Reading the interface between a nanobody and an archaeal cysteine-rich domain

Our target is an archaeal cysteine-rich small domain-containing protein, with this sequence: MLQQAKKNLDEAIKNGIKGTNRECSYYPCHFHQQDCTFCFCPFYSCGDTMLGEFKMSSKGKRVWSCMNCNWIHTGDVVKKVIEELRKYNEIDEKALREIFRRVRYD

Our starting binder is a nanobody, numbered sequentially along its chain rather than by an antibody scheme: EVQLQASGGGFVQPGGSLRLSCAASGSTISDYNMGWFRQAPGKEREFVSAIYKSPSYPSYYADSVKGRFTISRDNSKNTVYLQMNSLRAEDTATYYCAPKHPETRIYDDLYWGQGTQVTVSS

Computed backbone of the complex, before any changes:
Amino acid sequence: MLQQAKKNLDEAIKNGIKGTNRECSYYPCHFHQQDCTFCFCPFYSCGDTMLGEFKMSSKGKRVWSCMNCNWIHTGDVVKKVIEELRKYNEIDEKALREIFRRVRYD
Amino acid sequence: EVQLQASGGGFVQPGGSLRLSCAASGSTISDYNMGWFRQAPGKEREFVSAIYKSPSYPSYYADSVKGRFTISRDNSKNTVYLQMNSLRAEDTATYYCAPKHPETRIYDDLYWGQGTQVTVSS
Repeated sequence: MLQQAKKNLDEAIKNGIKGTNRECSYYPCHFHQQDCTFCFCPFYSCGDTMLGEFKMSSKGKRVWSCMNCNWIHTGDVVKKVIEELRKYNEIDEKALREIFRRVRYD
Repeated sequence: EVQLQASGGGFVQPGGSLRLSCAASGSTISDYNMGWFRQAPGKEREFVSAIYKSPSYPSYYADSVKGRFTISRDNSKNTVYLQMNSLRAEDTATYYCAPKHPETRIYDDLYWGQGTQVTVSS
């Protein structure tokens, strides 16, 4: 997990929904009034091609890209992810995969 | 995949003008916020200008270029432009175009092409 994604996840667990981040120089990088609670997605690299895509780097490596993923920035999804996080005493990669499956596919 | 090619650089005298172009292939630039960035030797890459996919957001400029540079796009040509006027020696750099998105900071080799050299010298 990216260091920034871990920081954002810990902040979300402690403080809940952040909403927009107008102090971010990239805002709005996805859409107007996007939620930035999970700005670096905790479910990276989720593999859902409706959300992200593989891109080829200039050095020939396949990289998972979430540049066009609006899903994790929508209020309803953020709320559901926060609710699911509260069901765990500790969050590891297994817990995150379970949360992703429930929020995305259930 | 998106391939971004910046062009239009060259040698110019102080006070001169250049127009840079950023042509995209493999994807539609109207789906992205697009930015121009530059890097001088021995310095970090810095932001120059951005144009948002939503027309309700005005284009944005670094203070050092505001009033001299104009970003625009032509979605029918899948191209972003940077009109550079009143050029100064400190504008000398390799100029790059890329999506203006935090992901470009993580995967440096995914979005950053060769760039185009702008040299402002008397």

The site is mostly loops, including the target's Ser25 to His32, Phe40, and Cys66 to Asn68, beside strands carrying Lys55, Ser57, Val63 and Ser65. The nanobody makes most of its contacts through CDR3, with help from CDR1 and CDR2. Every verdict on binding comes from a predicted interface, so structures and outcomes alike are computed, not measured. We compare each variant with the parent sequence, meaning the best design so far.

If we apply K53N+H101Y+L110T, predicted binding goes down. In the parent sequence, the binder's Lys53 in CDR2 and His101 in CDR3 both hydrogen-bond to the target's His30, while Leu110 rests against the target's Lys55. The variant has no reliable placement, and we cannot divide the blame among its mutations.

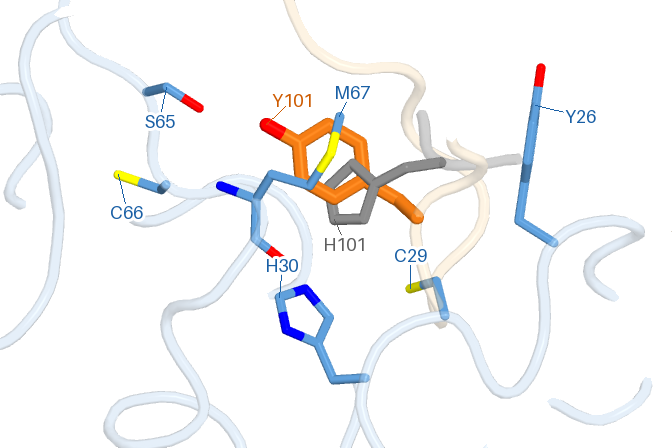
H101Y, laid onto the parent's pose near the target's Cys29, His30 and Met67, with the old side chain gray, the new one orange and target residues blue. These views use one predicted model apiece and draw its polar contacts as dashes; only those that persist from model to model count as bonds in the text.

Assuming the binder acquires N33M, the complex is predicted to be less stable. Asn33 in CDR1 hydrogen-bonds to the backbone of the target's Pro28. Methionine cannot donate that bond, which may be why the model no longer settles on a pose.

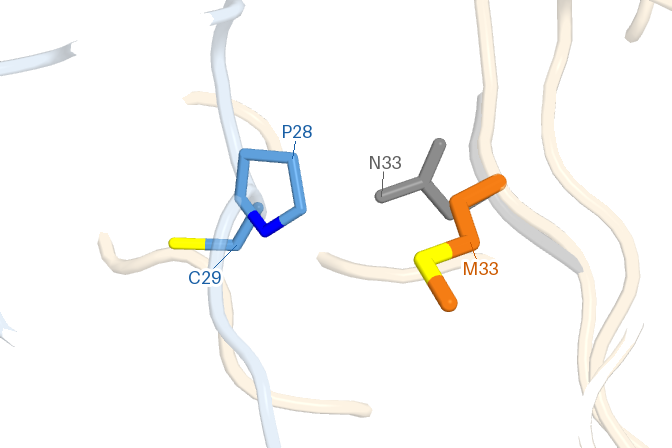
N33M, laid onto the parent's pose beside the target's Pro28 and Cys29.

For E103H+I106Y, predicted affinity falls below that of the parent sequence. In CDR3, Glu103 hydrogen-bonds to the target's Ser65 and the backbone of Cys66 and Met67, while Ile106 lies against the target's Leu2 and Phe40. Both become rings, and where they sit is uncertain.

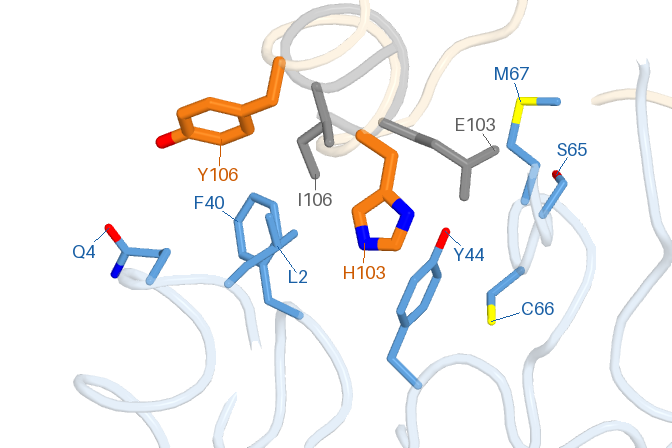
E103H+I106Y, with the target's Leu2, Phe40, Ser65, Cys66 and Met67.

Next is E103H alone, which is probably looser than the parent sequence. Again the docking is unclear. In these surroundings, histidine apparently fails to make up for the hydrogen bonds that the glutamate supplies.

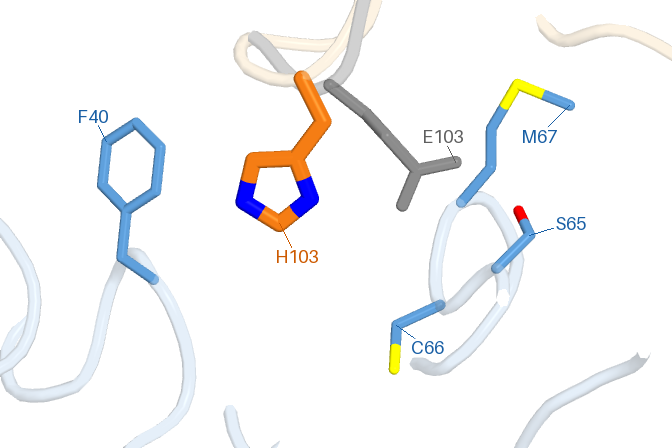
E103H, with the target's Phe40, Ser65, Cys66 and Met67.

With P102Y+R105L, the binder is expected to bind less tightly. Its Pro102 nestles among the target's Tyr26, Cys29 and Phe40, and its Arg105 also leans on Tyr26. Losing proline could relax the shape of CDR3, but with two mutations and no dependable structure, that is conjecture.

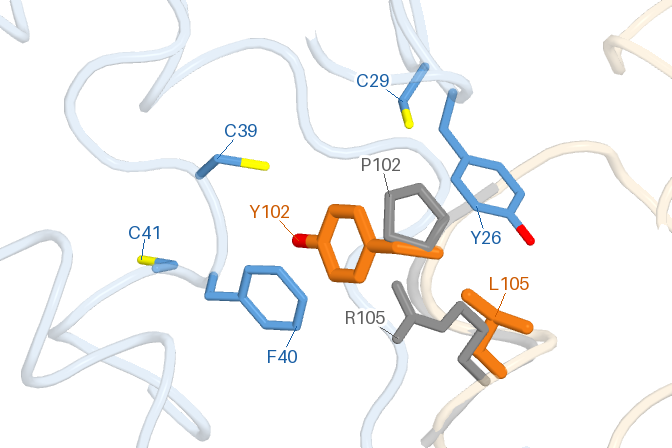
P102Y+R105L, with the target's Tyr26, Cys29, Cys39 and Phe40.

If we introduce Y32W+Y57W+P102A, modelled binding drops. The binder's Tyr32 in CDR1 hydrogen-bonds to the target's Asn68, and its Tyr57 in CDR2 to the target's His32. Tryptophan removes both hydroxyls, while alanine shrinks Pro102. No clear arrangement emerges to tell us which matters.

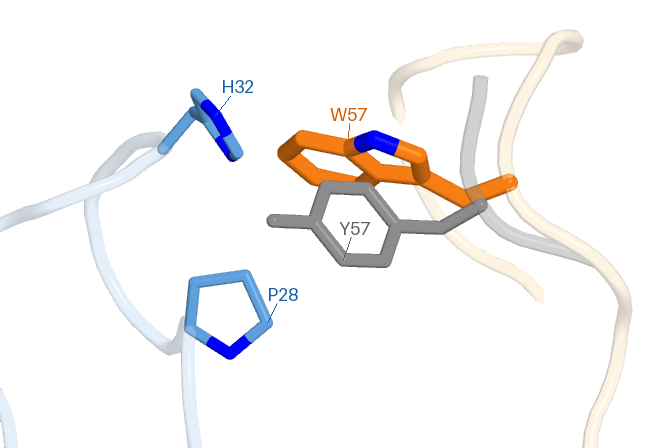
Y57W, laid onto the parent's pose beside the target's Pro28 and His32.

Give the binder N33K+Y57S+L110V, and the predicted complex is less stable. The binder's Asn33 and Tyr57, both engaging the target's Pro28, become a long charged residue and a small polar one, and Leu110 is shortened. Any of these might account for the uncertain pose.

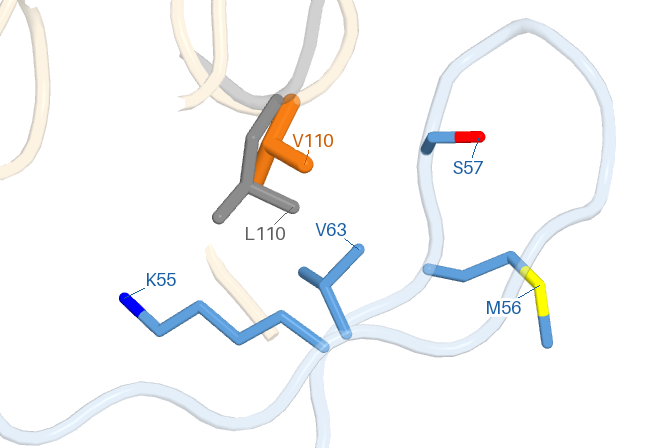
L110V, with the target's Lys55, Ser57 and Val63.

For E103Y+Y107M, computed affinity is diminished. Besides giving up Glu103, the binder loses Tyr107, a CDR3 ring that touches the target's Val63 and hydrogen-bonds to its Tyr44. Two polar anchors change together, and the model cannot place the result with confidence.

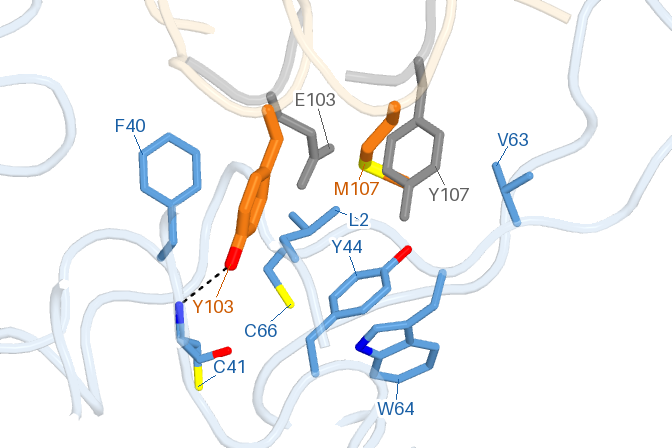
E103Y+Y107M, with the target's Phe40, Tyr44, Val63 and Cys66.

H101S+E103H comes out as probably looser than the parent sequence. Serine is probably too small to reproduce the contacts of the binder's His101 with the target's Cys29, His30 and Met67. But the pose is unresolved, and E103H already loses ground alone here, so we learn little about serine.

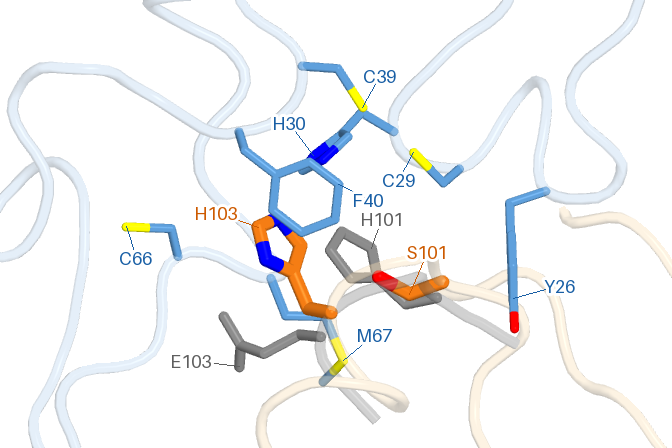
H101S+E103H, with the target's Cys29, His30, Phe40 and Met67.

With Y52I+L110E, we expect weaker binding. Tyr52 in CDR2 lays its ring against the target's Pro28, a common pairing that isoleucine cannot copy. Glutamate replacing the binder's Leu110 might seem to suit the target's Lys55, but there is no trustworthy pose to show a salt bridge.

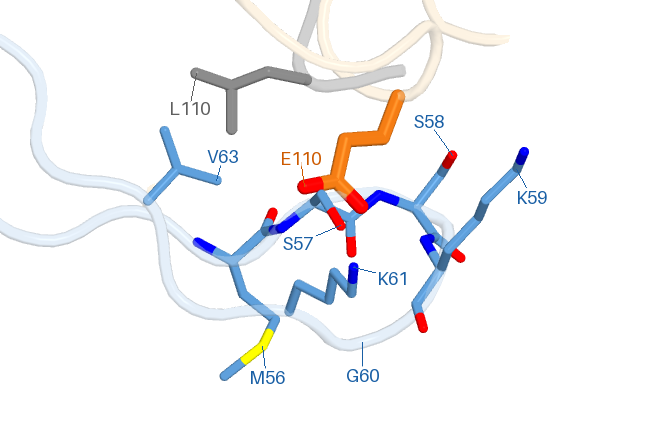
L110E, laid onto the parent's pose near the target's Ser57, Lys59, Lys61 and Val63.

If we apply K100F+I106Y+Y107F, all in CDR3, predicted binding goes up. The binder's Lys100 touches the target's Tyr26 and hydrogen-bonds to the backbone of Ser25, whereas Phe100 lies against both. The new Tyr106 keeps contact with the target's Phe40 but not Leu2, and Phe107 stays on the target's Val63 without the hydrogen bond to Tyr44.

Elsewhere, the binder's Tyr52 now hydrogen-bonds to the backbone of the target's Ser25, framework Tyr60 touches that serine, and Leu110 reaches the target's Val63. Aromatic packing plausibly suits these ring-rich loops, although no single mutation can take the credit. All three enter the parent sequence.

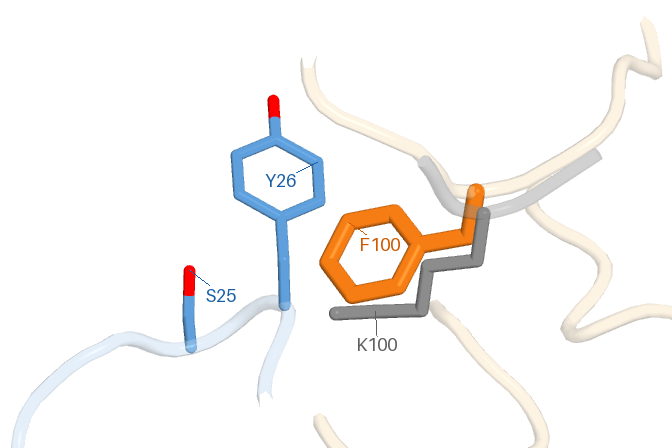
K100F, with the target's Ser25 and Tyr26.

Assuming this binder acquires I29V+E103H, the complex is predicted to be more stable. Binder position 29, in CDR1, makes no lasting target contact either way. His103 gives up the glutamate's hydrogen bonds and instead fits against the target's Phe40, Cys66 and Met67. The binder's Asn33 adds a backbone hydrogen bond to the target's Tyr26, its Tyr32 packs against Asn68, and its Pro102 reaches Cys39.

Remember that E103H alone was unfavorable earlier. The new aromatic neighbors may make a ring more useful here, or I29V may act indirectly. We carry both mutations forward.

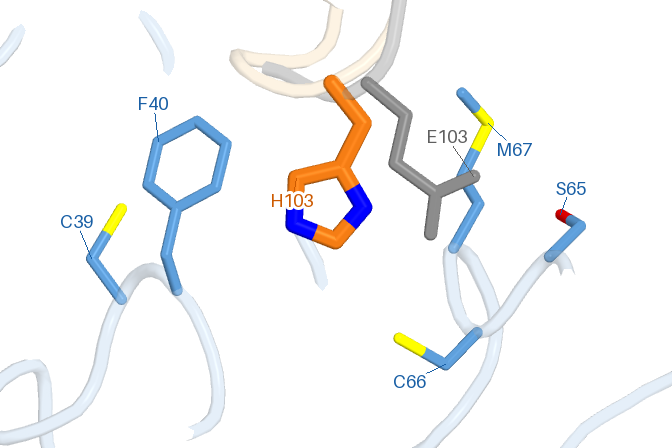
E103H, with the target's Phe40, Ser65, Cys66 and Met67.

For N33K+F100Y+L110M, predicted affinity falls far below that of the parent sequence, and no convincing pose remains. The binder's Asn33 has two backbone partners to lose, the target's Tyr26 and Pro28. Phe100 also gains a hydroxyl, and Leu110, seated on the target's Lys55, Ser57 and Val63, becomes more flexible. Asn33 is a suspect, given N33M, but is not isolated.

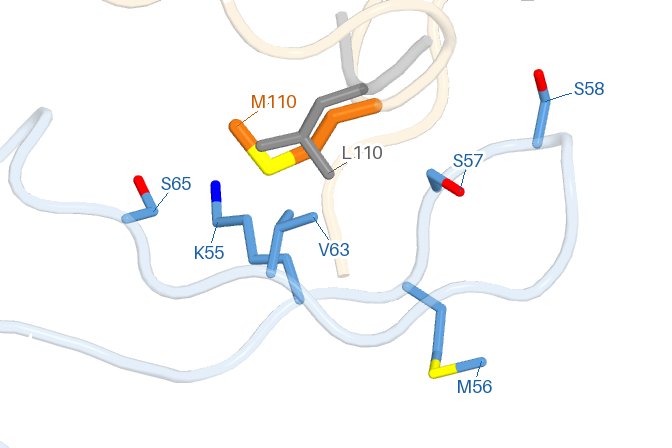
L110M, with the target's Lys55, Ser57 and Val63.

Now H101L, which is probably far looser than the parent sequence. Leucine keeps contact with the target's Cys29 and Met67 but cannot hydrogen-bond to His30. The binder's His103 also comes away from Cys66 and Met67, while its Glu1 picks up the target's Met56. I infer that His101 both supplies a polar bond and helps seat its neighbor.

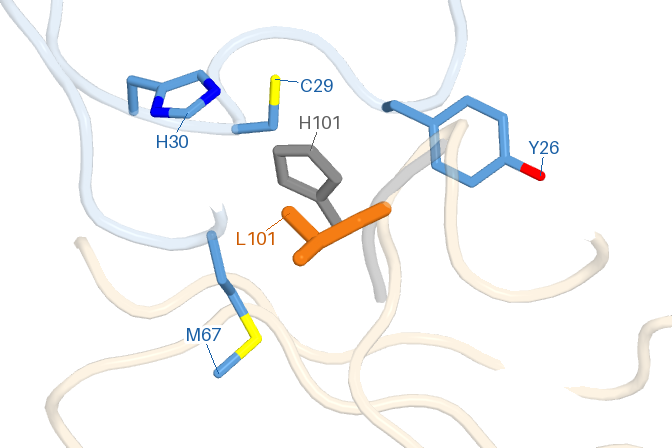
H101L, with the target's Tyr26, Cys29, His30 and Met67.

With Y32W, the binder is expected to bind less tightly. Tryptophan still touches the target's Met67 and Asn68, but tyrosine's hydrogen bond to Asn68 is gone, as is the contact of the binder's Pro102 with Cys39. A larger ring seems a poor exchange for that hydroxyl.

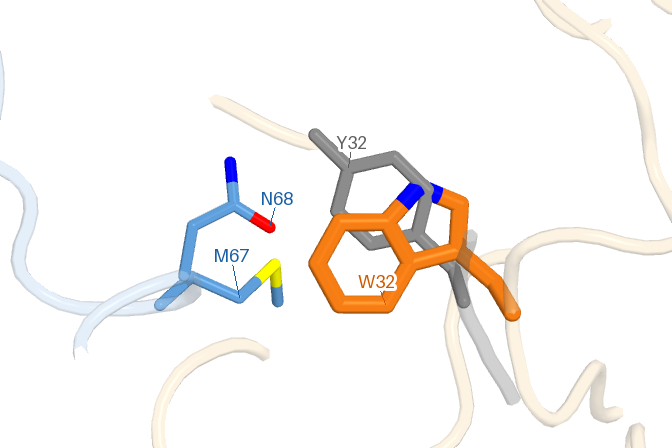
Y32W, with the target's Met67 and Asn68.

If we make P102Y alone, predicted binding goes down. Tyrosine touches the same target residues as proline, namely Tyr26, Cys29, Cys39 and Phe40, but the binder's His103 loses Phe40. Proline's compact, rigid ring may hold the loop so that both residues fit.

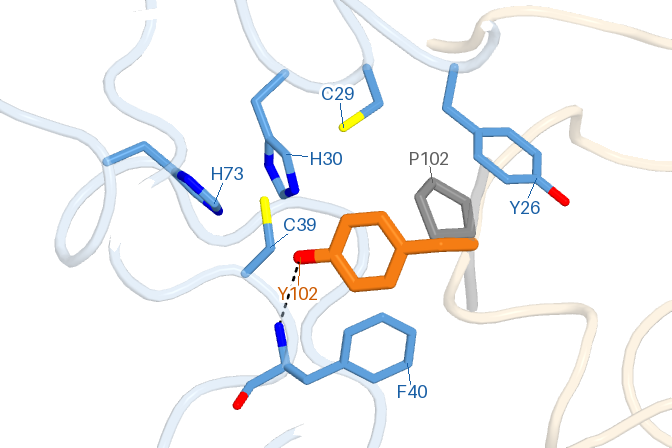
P102Y, with the target's Tyr26, Cys29, Cys39 and Phe40.

Assuming the binder acquires P99V, the modelled complex is much less stable, with no well-defined pose. Pro99, near the start of CDR3, touches only the target's Met67. That contact hardly explains so large a loss, so I suspect the proline sets the loop's direction.

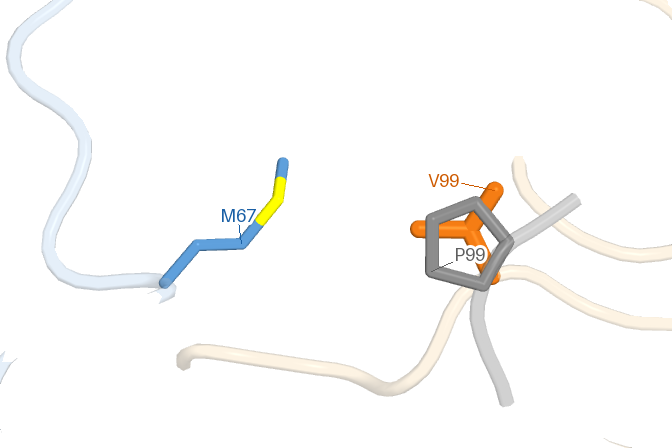
P99V, with the target's Met67.

For F107A+Y111F, predicted affinity is diminished. The binder's Phe107 by now covers the target's Leu2, Tyr44 and Val63, and alanine holds on to none of them. Phe111 keeps the target's Met67 but loses tyrosine's contact with Lys55 and hydrogen bond to Ser65. Either loss could be responsible.

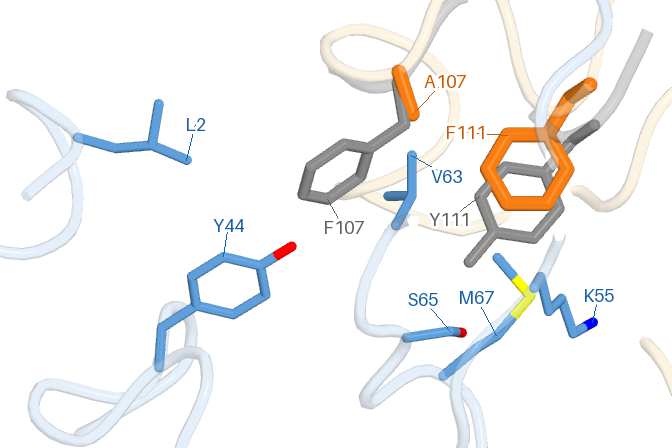
F107A+Y111F, with the target's Leu2, Tyr44, Lys55, Val63, Ser65 and Met67.

T28S comes out as probably tighter than the parent sequence, and we keep it. Neither threonine nor serine at this CDR1 position steadily touches the target, and the binder's Pro102 loses the target's Cys39. The contacts do not explain the gain.

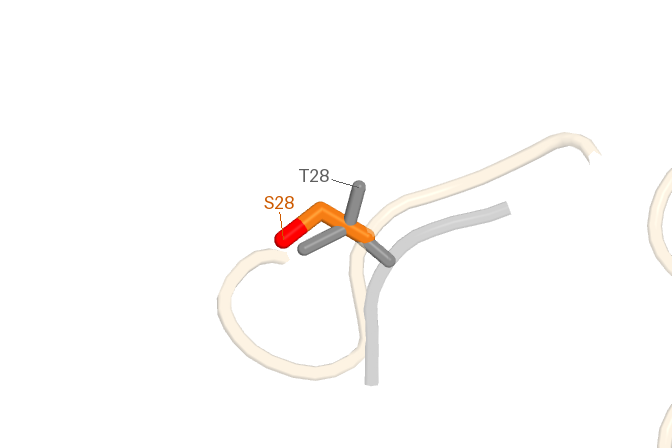
T28S, with no target residue near enough to be drawn.

The best design overall therefore carries T28S+I29V+K100F+E103H+I106Y+Y107F. It is predicted to bind far better than the starting nanobody, with a confidently modelled interface. Here is its sequence: EVQLQASGGGFVQPGGSLRLSCAASGSSVSDYNMGWFRQAPGKEREFVSAIYKSPSYPSYYADSVKGRFTISRDNSKNTVYLQMNSLRAEDTATYYCAPFHPHTRYFDDLYWGQGTQVTVSS

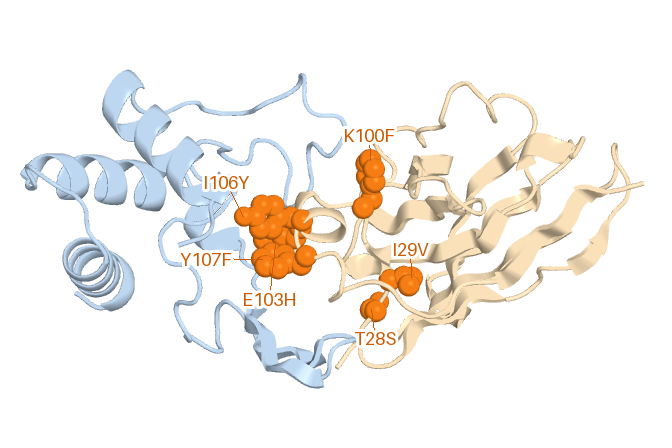
The final complex, with the target pale blue, the binder pale orange and the side chains that differ from the start as orange spheres.

So what does this target want? The predictions favor a CDR3 rich in rings. Binder Phe100 covers the target's Ser25 and Tyr26, and His103 meets Phe40, Cys66 and Met67. Binder Tyr106 touches the target's Leu2, Gln4 and Phe40 and hydrogen-bonds to the backbone of Gln3, while Phe107 meets Leu2 and Tyr44. These arrived in combinations, so treat them as a set. The prolines at binder positions 99 and 102 appear to shape this loop.

The predictions also favor keeping specific polar partners: the binder's His101 for the target's His30, its Tyr32 for Asn68, and its Asn33 for the backbone of Tyr26 and Pro28. Support is less direct for the binder's Leu110 and Tyr111 against the target's strands, and for Tyr52, Lys53 and Tyr57 in CDR2, which were only changed alongside other residues.

What the predictions discourage is replacing those prolines, or trading a well-placed hydrogen bond at binder position 32, 33 or 101 for hydrophobic bulk. And as position 103 shows, a mutation that looks unfavorable in one parent sequence can be part of an improvement in another.